Q: How does a small protein hold on to a surface that mixes aromatic rings, positively charged arginines and a loop rich in glycine and proline? That is the problem this site on a bacterial PadR family transcriptional regulator poses for a 66-residue minibinder.

Target: MHGEGGRHGWRGGRGLQRGQIARLIEPCLLILLRDRTAHGYDLIGALGRFGLDPELLDSGLVYRALREMEMAGWVTSDWQVGGAGPPRRVYSLAPAGEAALRAWREELSRTHDFLHRLLDDGIEK

Starting binder: MTPEEKRRYGARLERRARRLLRRARRKGNARMIRILEISLRNPPTPLIPLHEAESNLDDVEDALNA

Here is the predicted structure of the unmutated complex.
Amino acid sequence: MHGEGGRHGWRGGRGLQRGQIARLIEPCLLILLRDRTAHGYDLIGALGRFGLDPELLDSGLVYRALREMEMAGWVTSDWQVGGAGPPRRVYSLAPAGEAALRAWREELSRTHDFLHRLLDDGIEK
Amino acid sequence: MTPEEKRRYGARLERRARRLLRRARRKGNARMIRILEISLRNPPTPLIPLHEAESNLDDVEDALNA
């Protein structure tokens, strides 16, 4: 049950909670995987597209989110073995993940409309 | 993370990998045995960070629990 009550705590006065941060990462990862398959490390670097600083991003949260999304059936992974170096996993978007991204888009759209109106009314006074 | 914290975390992951390798051998899971043996020969580096290595062990454990 991700994000229950998280809307209120996104950047509220108490700061972001761990579960709320992980929930924000999910739509970003789904978007990146819609474009291509990727290693987890490459996904962390690509989060900069959304304004997330890769040097400051907690990579543990990203890997935990990927695991949770895989358990939910939204992404799949496969092992890459046989090259030089350690085994690595490649993540791909599953059909259920496309549906999850659509649901995220609707939720984020409602939040955006609320915040946009709040800022407009405040600016216009 | 300090260098000492990284060493302790890496040591914890190595111990976990060895436990999982024993489990994989008991189950006769050839694919997980090969993955774990390669992982133990190639400890985490700047190219394969500690959190990726831990996530890989989570996947191995899931496969052995299936």

A: It has to cover the nonpolar patches while giving nearby polar groups suitable partners. All structures and binding outcomes here are computational estimates, not measurements. Each variant is compared with the working design, the best one so far.

Q: Binder S39, in helix 2, only grazes target P87. What would you expect from S to D at position 39?

A: Expect weaker binding, likely. D39 rests against target P87, but a proline ring offers its charge nothing to replace lost water, which may explain the cost.

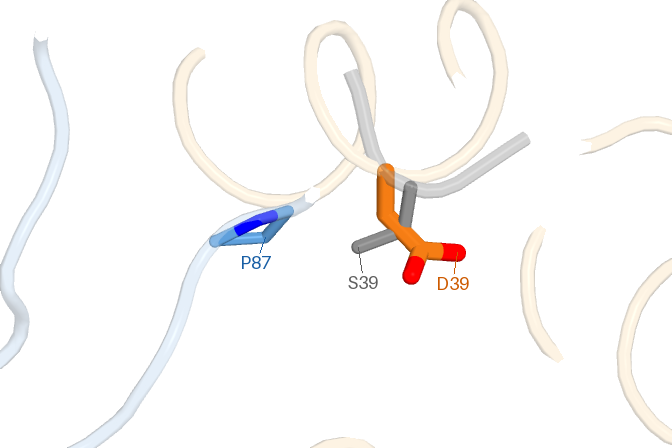
S to D at position 39 beside target P87, with the old side chain gray, the new one orange and target residues blue. Only one of the repeated predictions is pictured each time, with dashes for its possible hydrogen bonds; the description keeps to bonds found in a majority of the models.

Q: Is it true that S to E at position 39, beside the same proline, leaves binding unaffected?

A: No, predicted binding drops sharply, and no reliable bound arrangement emerges. Both acids fare poorly, suggesting that this spot dislikes negative charge, added bulk or both. Serine stays.

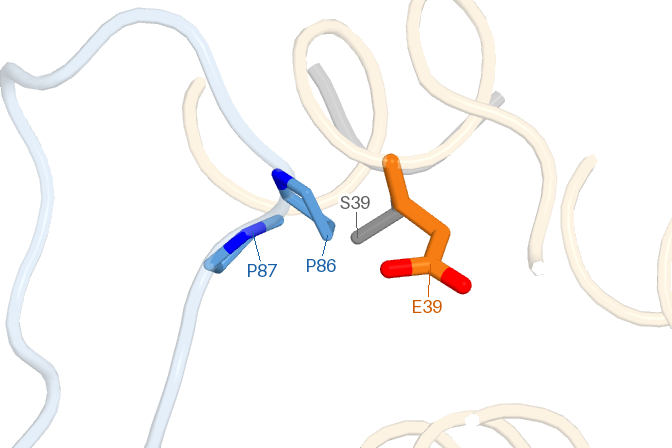
S to E at position 39, with target P86 and P87.

Q: Binder D59, in helix 3, lies against target W79 and R89, hydrogen bonding to the first and forming a salt bridge with the second, close to target E70. Any penalty from D to T at position 59?

A: None; it's a predicted bonus, and T59 joins the working design. Threonine still touches target W79 and R89 and hydrogen bonds to R89. Relief from the like charge of E70 probably outweighs the lost salt bridge.

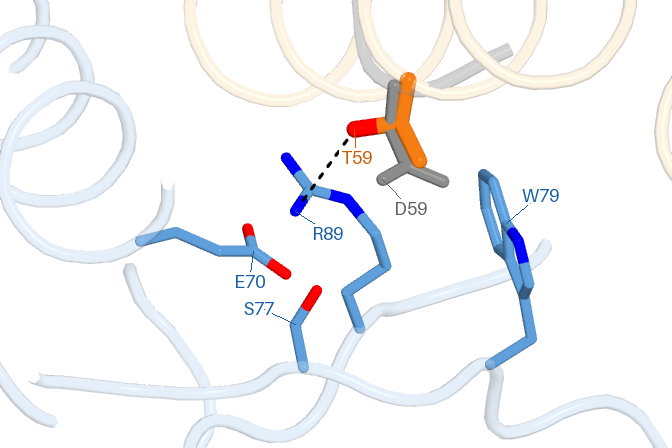
D to T at position 59, with target E70, S77, W79 and R89.

Q: Binder I35, in helix 2, covers target W79 and P87. Binder E52, in helix 3, hydrogen bonds to target Y63 and pairs with target R88. True or false: I to N at position 35 plus E to N at position 52 changes little.

A: False; computed binding deteriorates greatly, with no dependable placement of the binder. Losing nonpolar cover or a salt bridge could each hurt, but this variant cannot separate them.

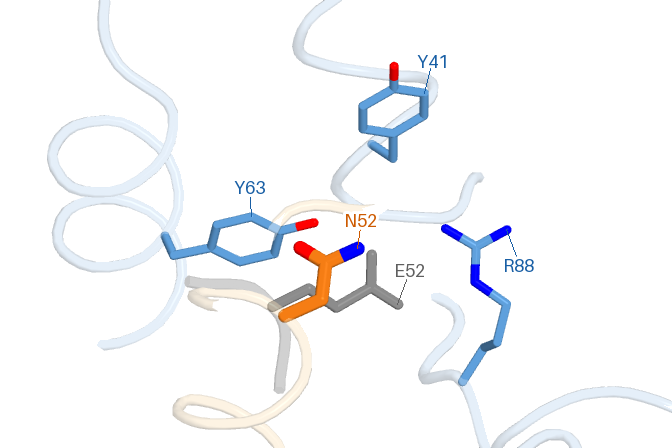
E to N at position 52, overlaid on the earlier design's pose, with target Y41, Y63 and R88.

Q: Binder R34, in helix 2, has no lasting target contact, while I48, in helix 3, meets target P86 and R88. Is R to E at position 34 with I to V at position 48 an upgrade?

A: Yes, a predicted upgrade, and both are kept. E34 brushes target V81, V48 retains isoleucine's partners, and binder T45 reaches target P86. Binder P49 leaves target Y41, and binder E52 loses its salt bridge. These mixed changes don't clearly explain the gain or assign the credit.

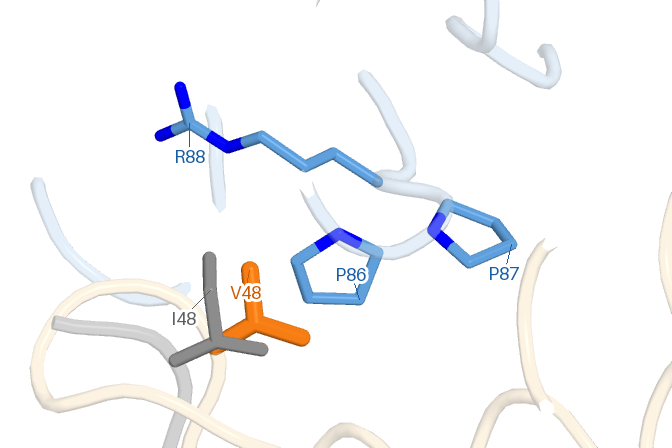
I to V at position 48, with target P86, P87 and R88.

Q: A66, at the binder's tail, has no regular partner on the target. How does A to Q at position 66 stack up?

A: Roughly level in the predictions. Glutamine finds no partner either, so alanine remains.

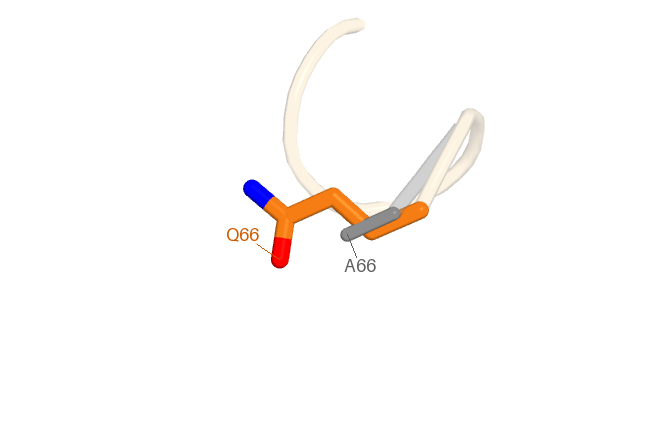
A to Q at position 66, with no target residue near enough to draw.

Q: Binder P46, in the loop before helix 3, lightly touches target Y41. What would you expect from P to E at position 46?

A: Expect stronger binding, probably, so E46 is carried forward. It makes no sustained contact itself, but its neighbours shift. Binder I38 gains target P86, binder N42 hydrogen bonds to the backbone of target G85, and binder V48 gains target S59. Binder T45 and V48 leave target P86, and binder L47 leaves target Y41. Removing a rigid proline may let the loop settle more favorably.

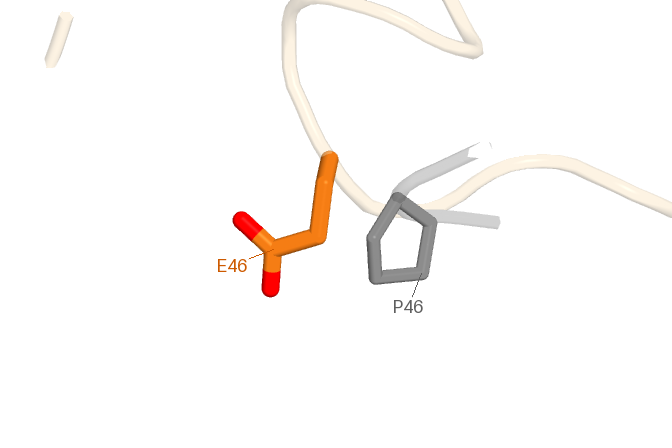
P to E at position 46, with the old binder overlaid on the new pose and no target residue near enough to draw.

Q: Binder N56, in helix 3, touches target W79 and hydrogen bonds to the backbone of target P87. Is it true that N to Q at position 56 leaves binding unaffected?

A: Yes, essentially unaffected as modelled, and N56 stays. Glutamine keeps those interactions and also leans on target P87 and R89, while binder M32 reaches target W79. Binder T59 loses its hydrogen bond to target R89, so the changes may cancel.

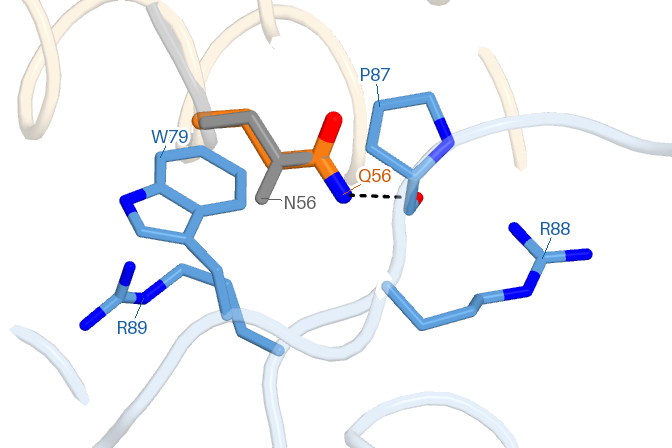
N to Q at position 56, with target W79, P87, R88 and R89.

Q: Binder E34 just skims target V81. Any penalty from reverting it, E to R at position 34?

A: None predicted, and no bonus either, so E34 remains. Arginine again lacks a stable contact. This suggests that V48 supplies the earlier joint gain, although the binder's loop has since changed.

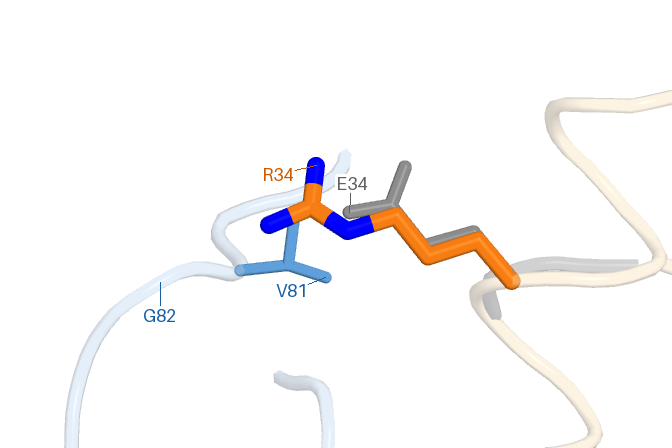
E to R at position 34, with target V81 and G82.

Q: Binder E4, in helix 1, is off the interface. Binder loop residue N42 lies against target G85 and P86, hydrogen bonding to the G85 backbone. True or false: E to A at position 4 plus N to F at position 42 changes little.

A: False; predicted binding deteriorates, and neither is kept. A4 stays off the interface. F42 touches the same target residues, but its ring cannot make that hydrogen bond. Binder I38 loses target V81 and P86, and binder S39 loses target P87, although binder E52 gains a hydrogen bond to target Y63. A poorer fit along the target loop is plausible, but this pair alone cannot assign blame.

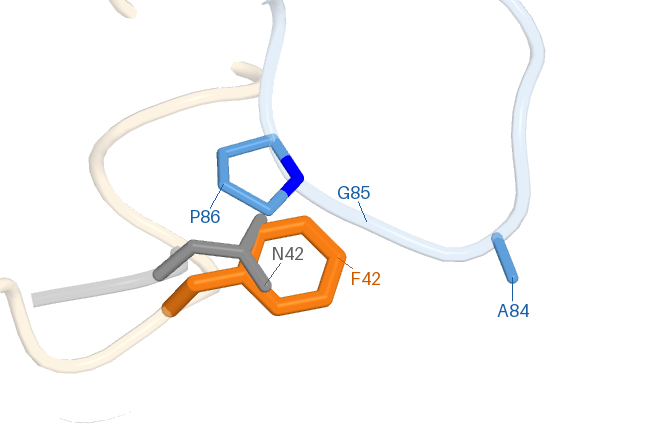
N to F at position 42, with target A84, G85 and P86.

Q: Binder I38, in helix 2, contacts target V81, P86 and P87. Binder H51, in helix 3, sits against target S59, G60 and Y63, hydrogen bonding to S59 and the G60 backbone. Is I to F at position 38 with H to E at position 51 an upgrade?

A: No, it's a large predicted downgrade. F38 adds target G82, but E51 loses target G60 and histidine's hydrogen bonds. Binder N42 also loses its backbone bond, binder V48 trades target S59 for P86 and R88, and binder E52 bonds to target Y63. The lost hydrogen bonds may dominate, though either substitution could be responsible.

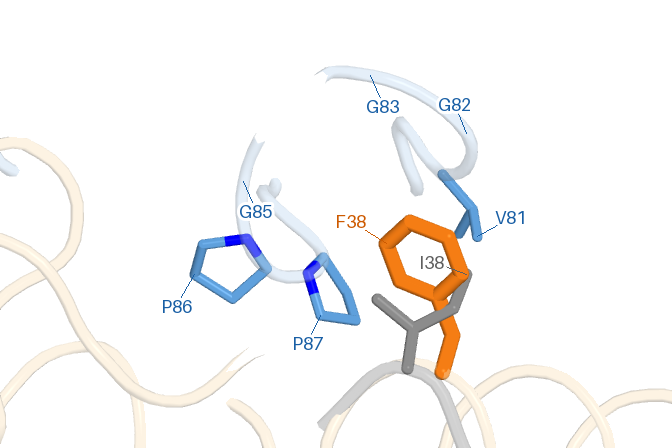
I to F at position 38, with target V81, G82, P86 and P87 among the residues drawn.

Q: Binder S55, in helix 3, rests on target Y63. How does S to Y at position 55 stack up against the working design?

A: Behind it in computed binding. Tyrosine touches target R67 as well as Y63, but binder T59 loses its hydrogen bond to target R89. The bulky ring may disturb how the helix sits.

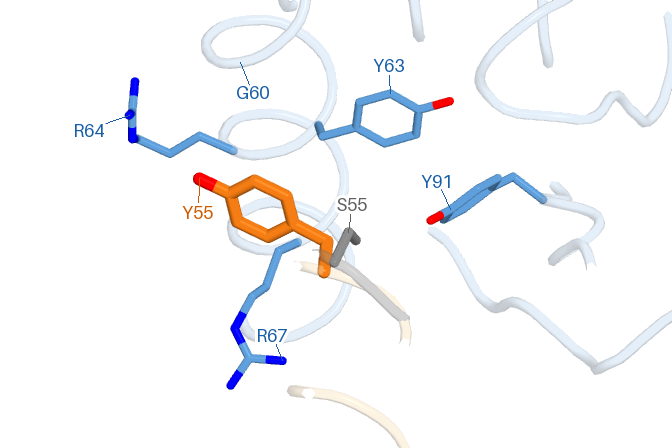
S to Y at position 55, with target G60, Y63, R64, R67 and Y91.

Q: What would you expect from E to A at position 4 alone, away from the interface?

A: Expect roughly unchanged binding; E4 stays. Alanine makes no lasting contact either, which points to F42 as the cause of the earlier pair's decline.

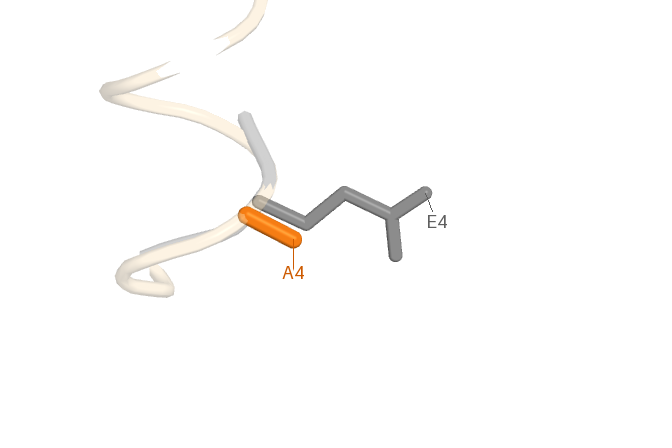
E to A at position 4, with no target residue near enough to draw.

Q: Binder R31, in helix 2, grazes target W79. Is it true that R to K at position 31 leaves binding unaffected?

A: Yes, predicted binding is essentially the same, and R31 remains. Lysine brushes target W79 and V81, and binder M32 settles against W79. Exchanging similar charges at the rim probably matters little.

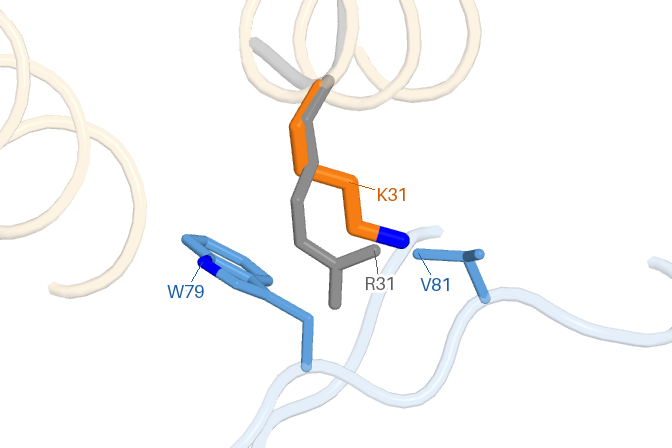
R to K at position 31, with target W79 and V81.

Q: In the working design, E52 touches target Y63 and again forms a salt bridge with target R88. Binder D58, also in helix 3, meets target R67. Any penalty from E to K at position 52 with D to N at position 58?

A: Yes, a heavy predicted penalty, with no trustworthy bound structure to inspect. Reversing one charge and removing another beside target arginines probably spoils the electrostatic match, though their separate effects are unknown.

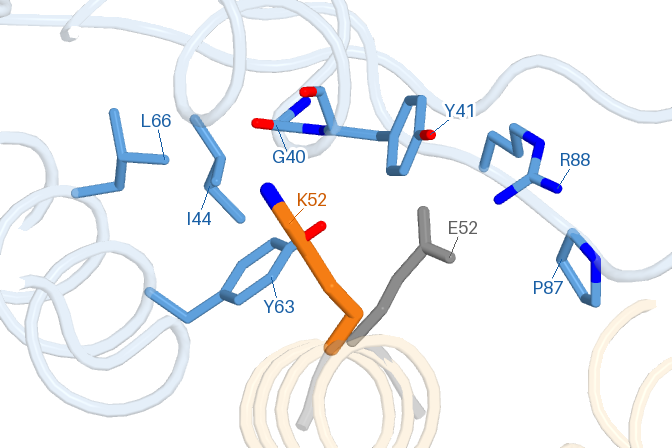
E to K at position 52, overlaid on the earlier design's pose, with target residues including Y41, Y63 and R88.

Q: Binder P3, in helix 1, has no consistent target contact. True or false: P to E at position 3 changes binding very little.

A: True, as modelled. Glutamate also stays clear of the target, and P3 is retained.

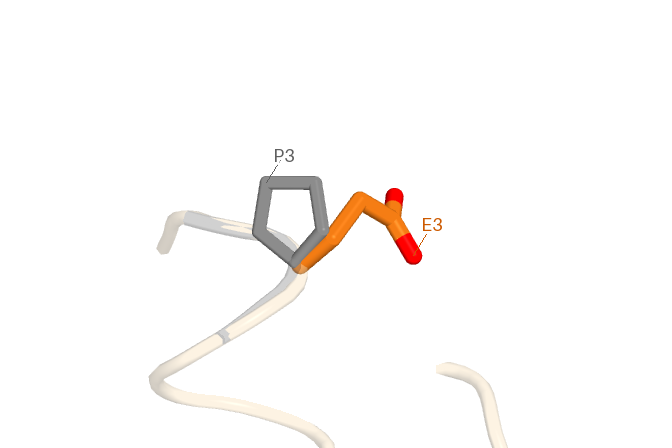
P to E at position 3, with no target residue near enough to draw.

Q: Which design comes out best overall?

A: The one carrying R to E at position 34, P to E at position 46, I to V at position 48 and D to T at position 59. Its predicted binding is far better than the starting binder's, and its interface is modelled with confidence.

Final binder: MTPEEKRRYGARLERRARRLLRRARRKGNARMIEILEISLRNPPTELVPLHEAESNLDTVEDALNA

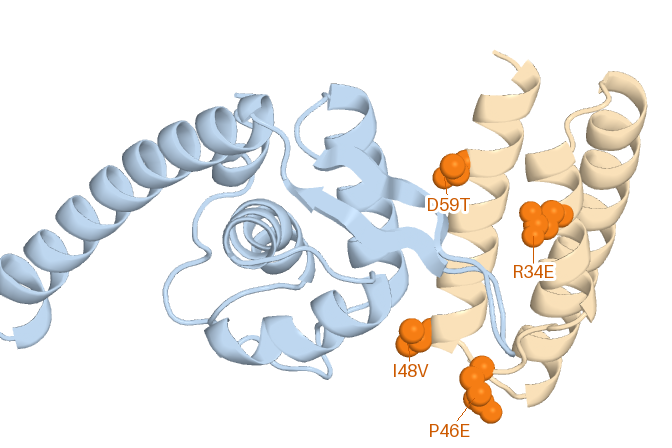
The whole final complex, with the target pale blue, the binder pale orange and side chains that differ from the start as orange spheres.

Q: So what does this target want from a binder?

A: The predictions favor nonpolar cover for target W79 and the loop from V81 to P87, supplied by binder I35, I38 and V60, with binder V48 against target Y41 and S59. Around these, binder N42, H51 and N56 hydrogen bond to the target backbone. Acidic binder residues E52, D58 and D62 face target R88 and R67, whereas neutral threonine suits binder position 59, near target E70. Glutamate is favored over proline at binder position 46, apparently through its effect on the loop.

The predictions argue against acids at binder position 39 and large aromatic rings at 42 or 55. Caution at binder positions 35, 38, 51, 52 and 58 rests on paired substitutions, and the roles of V60 and D62 rest on modelled contacts alone. Substitutions near the binder's ends make little predicted difference.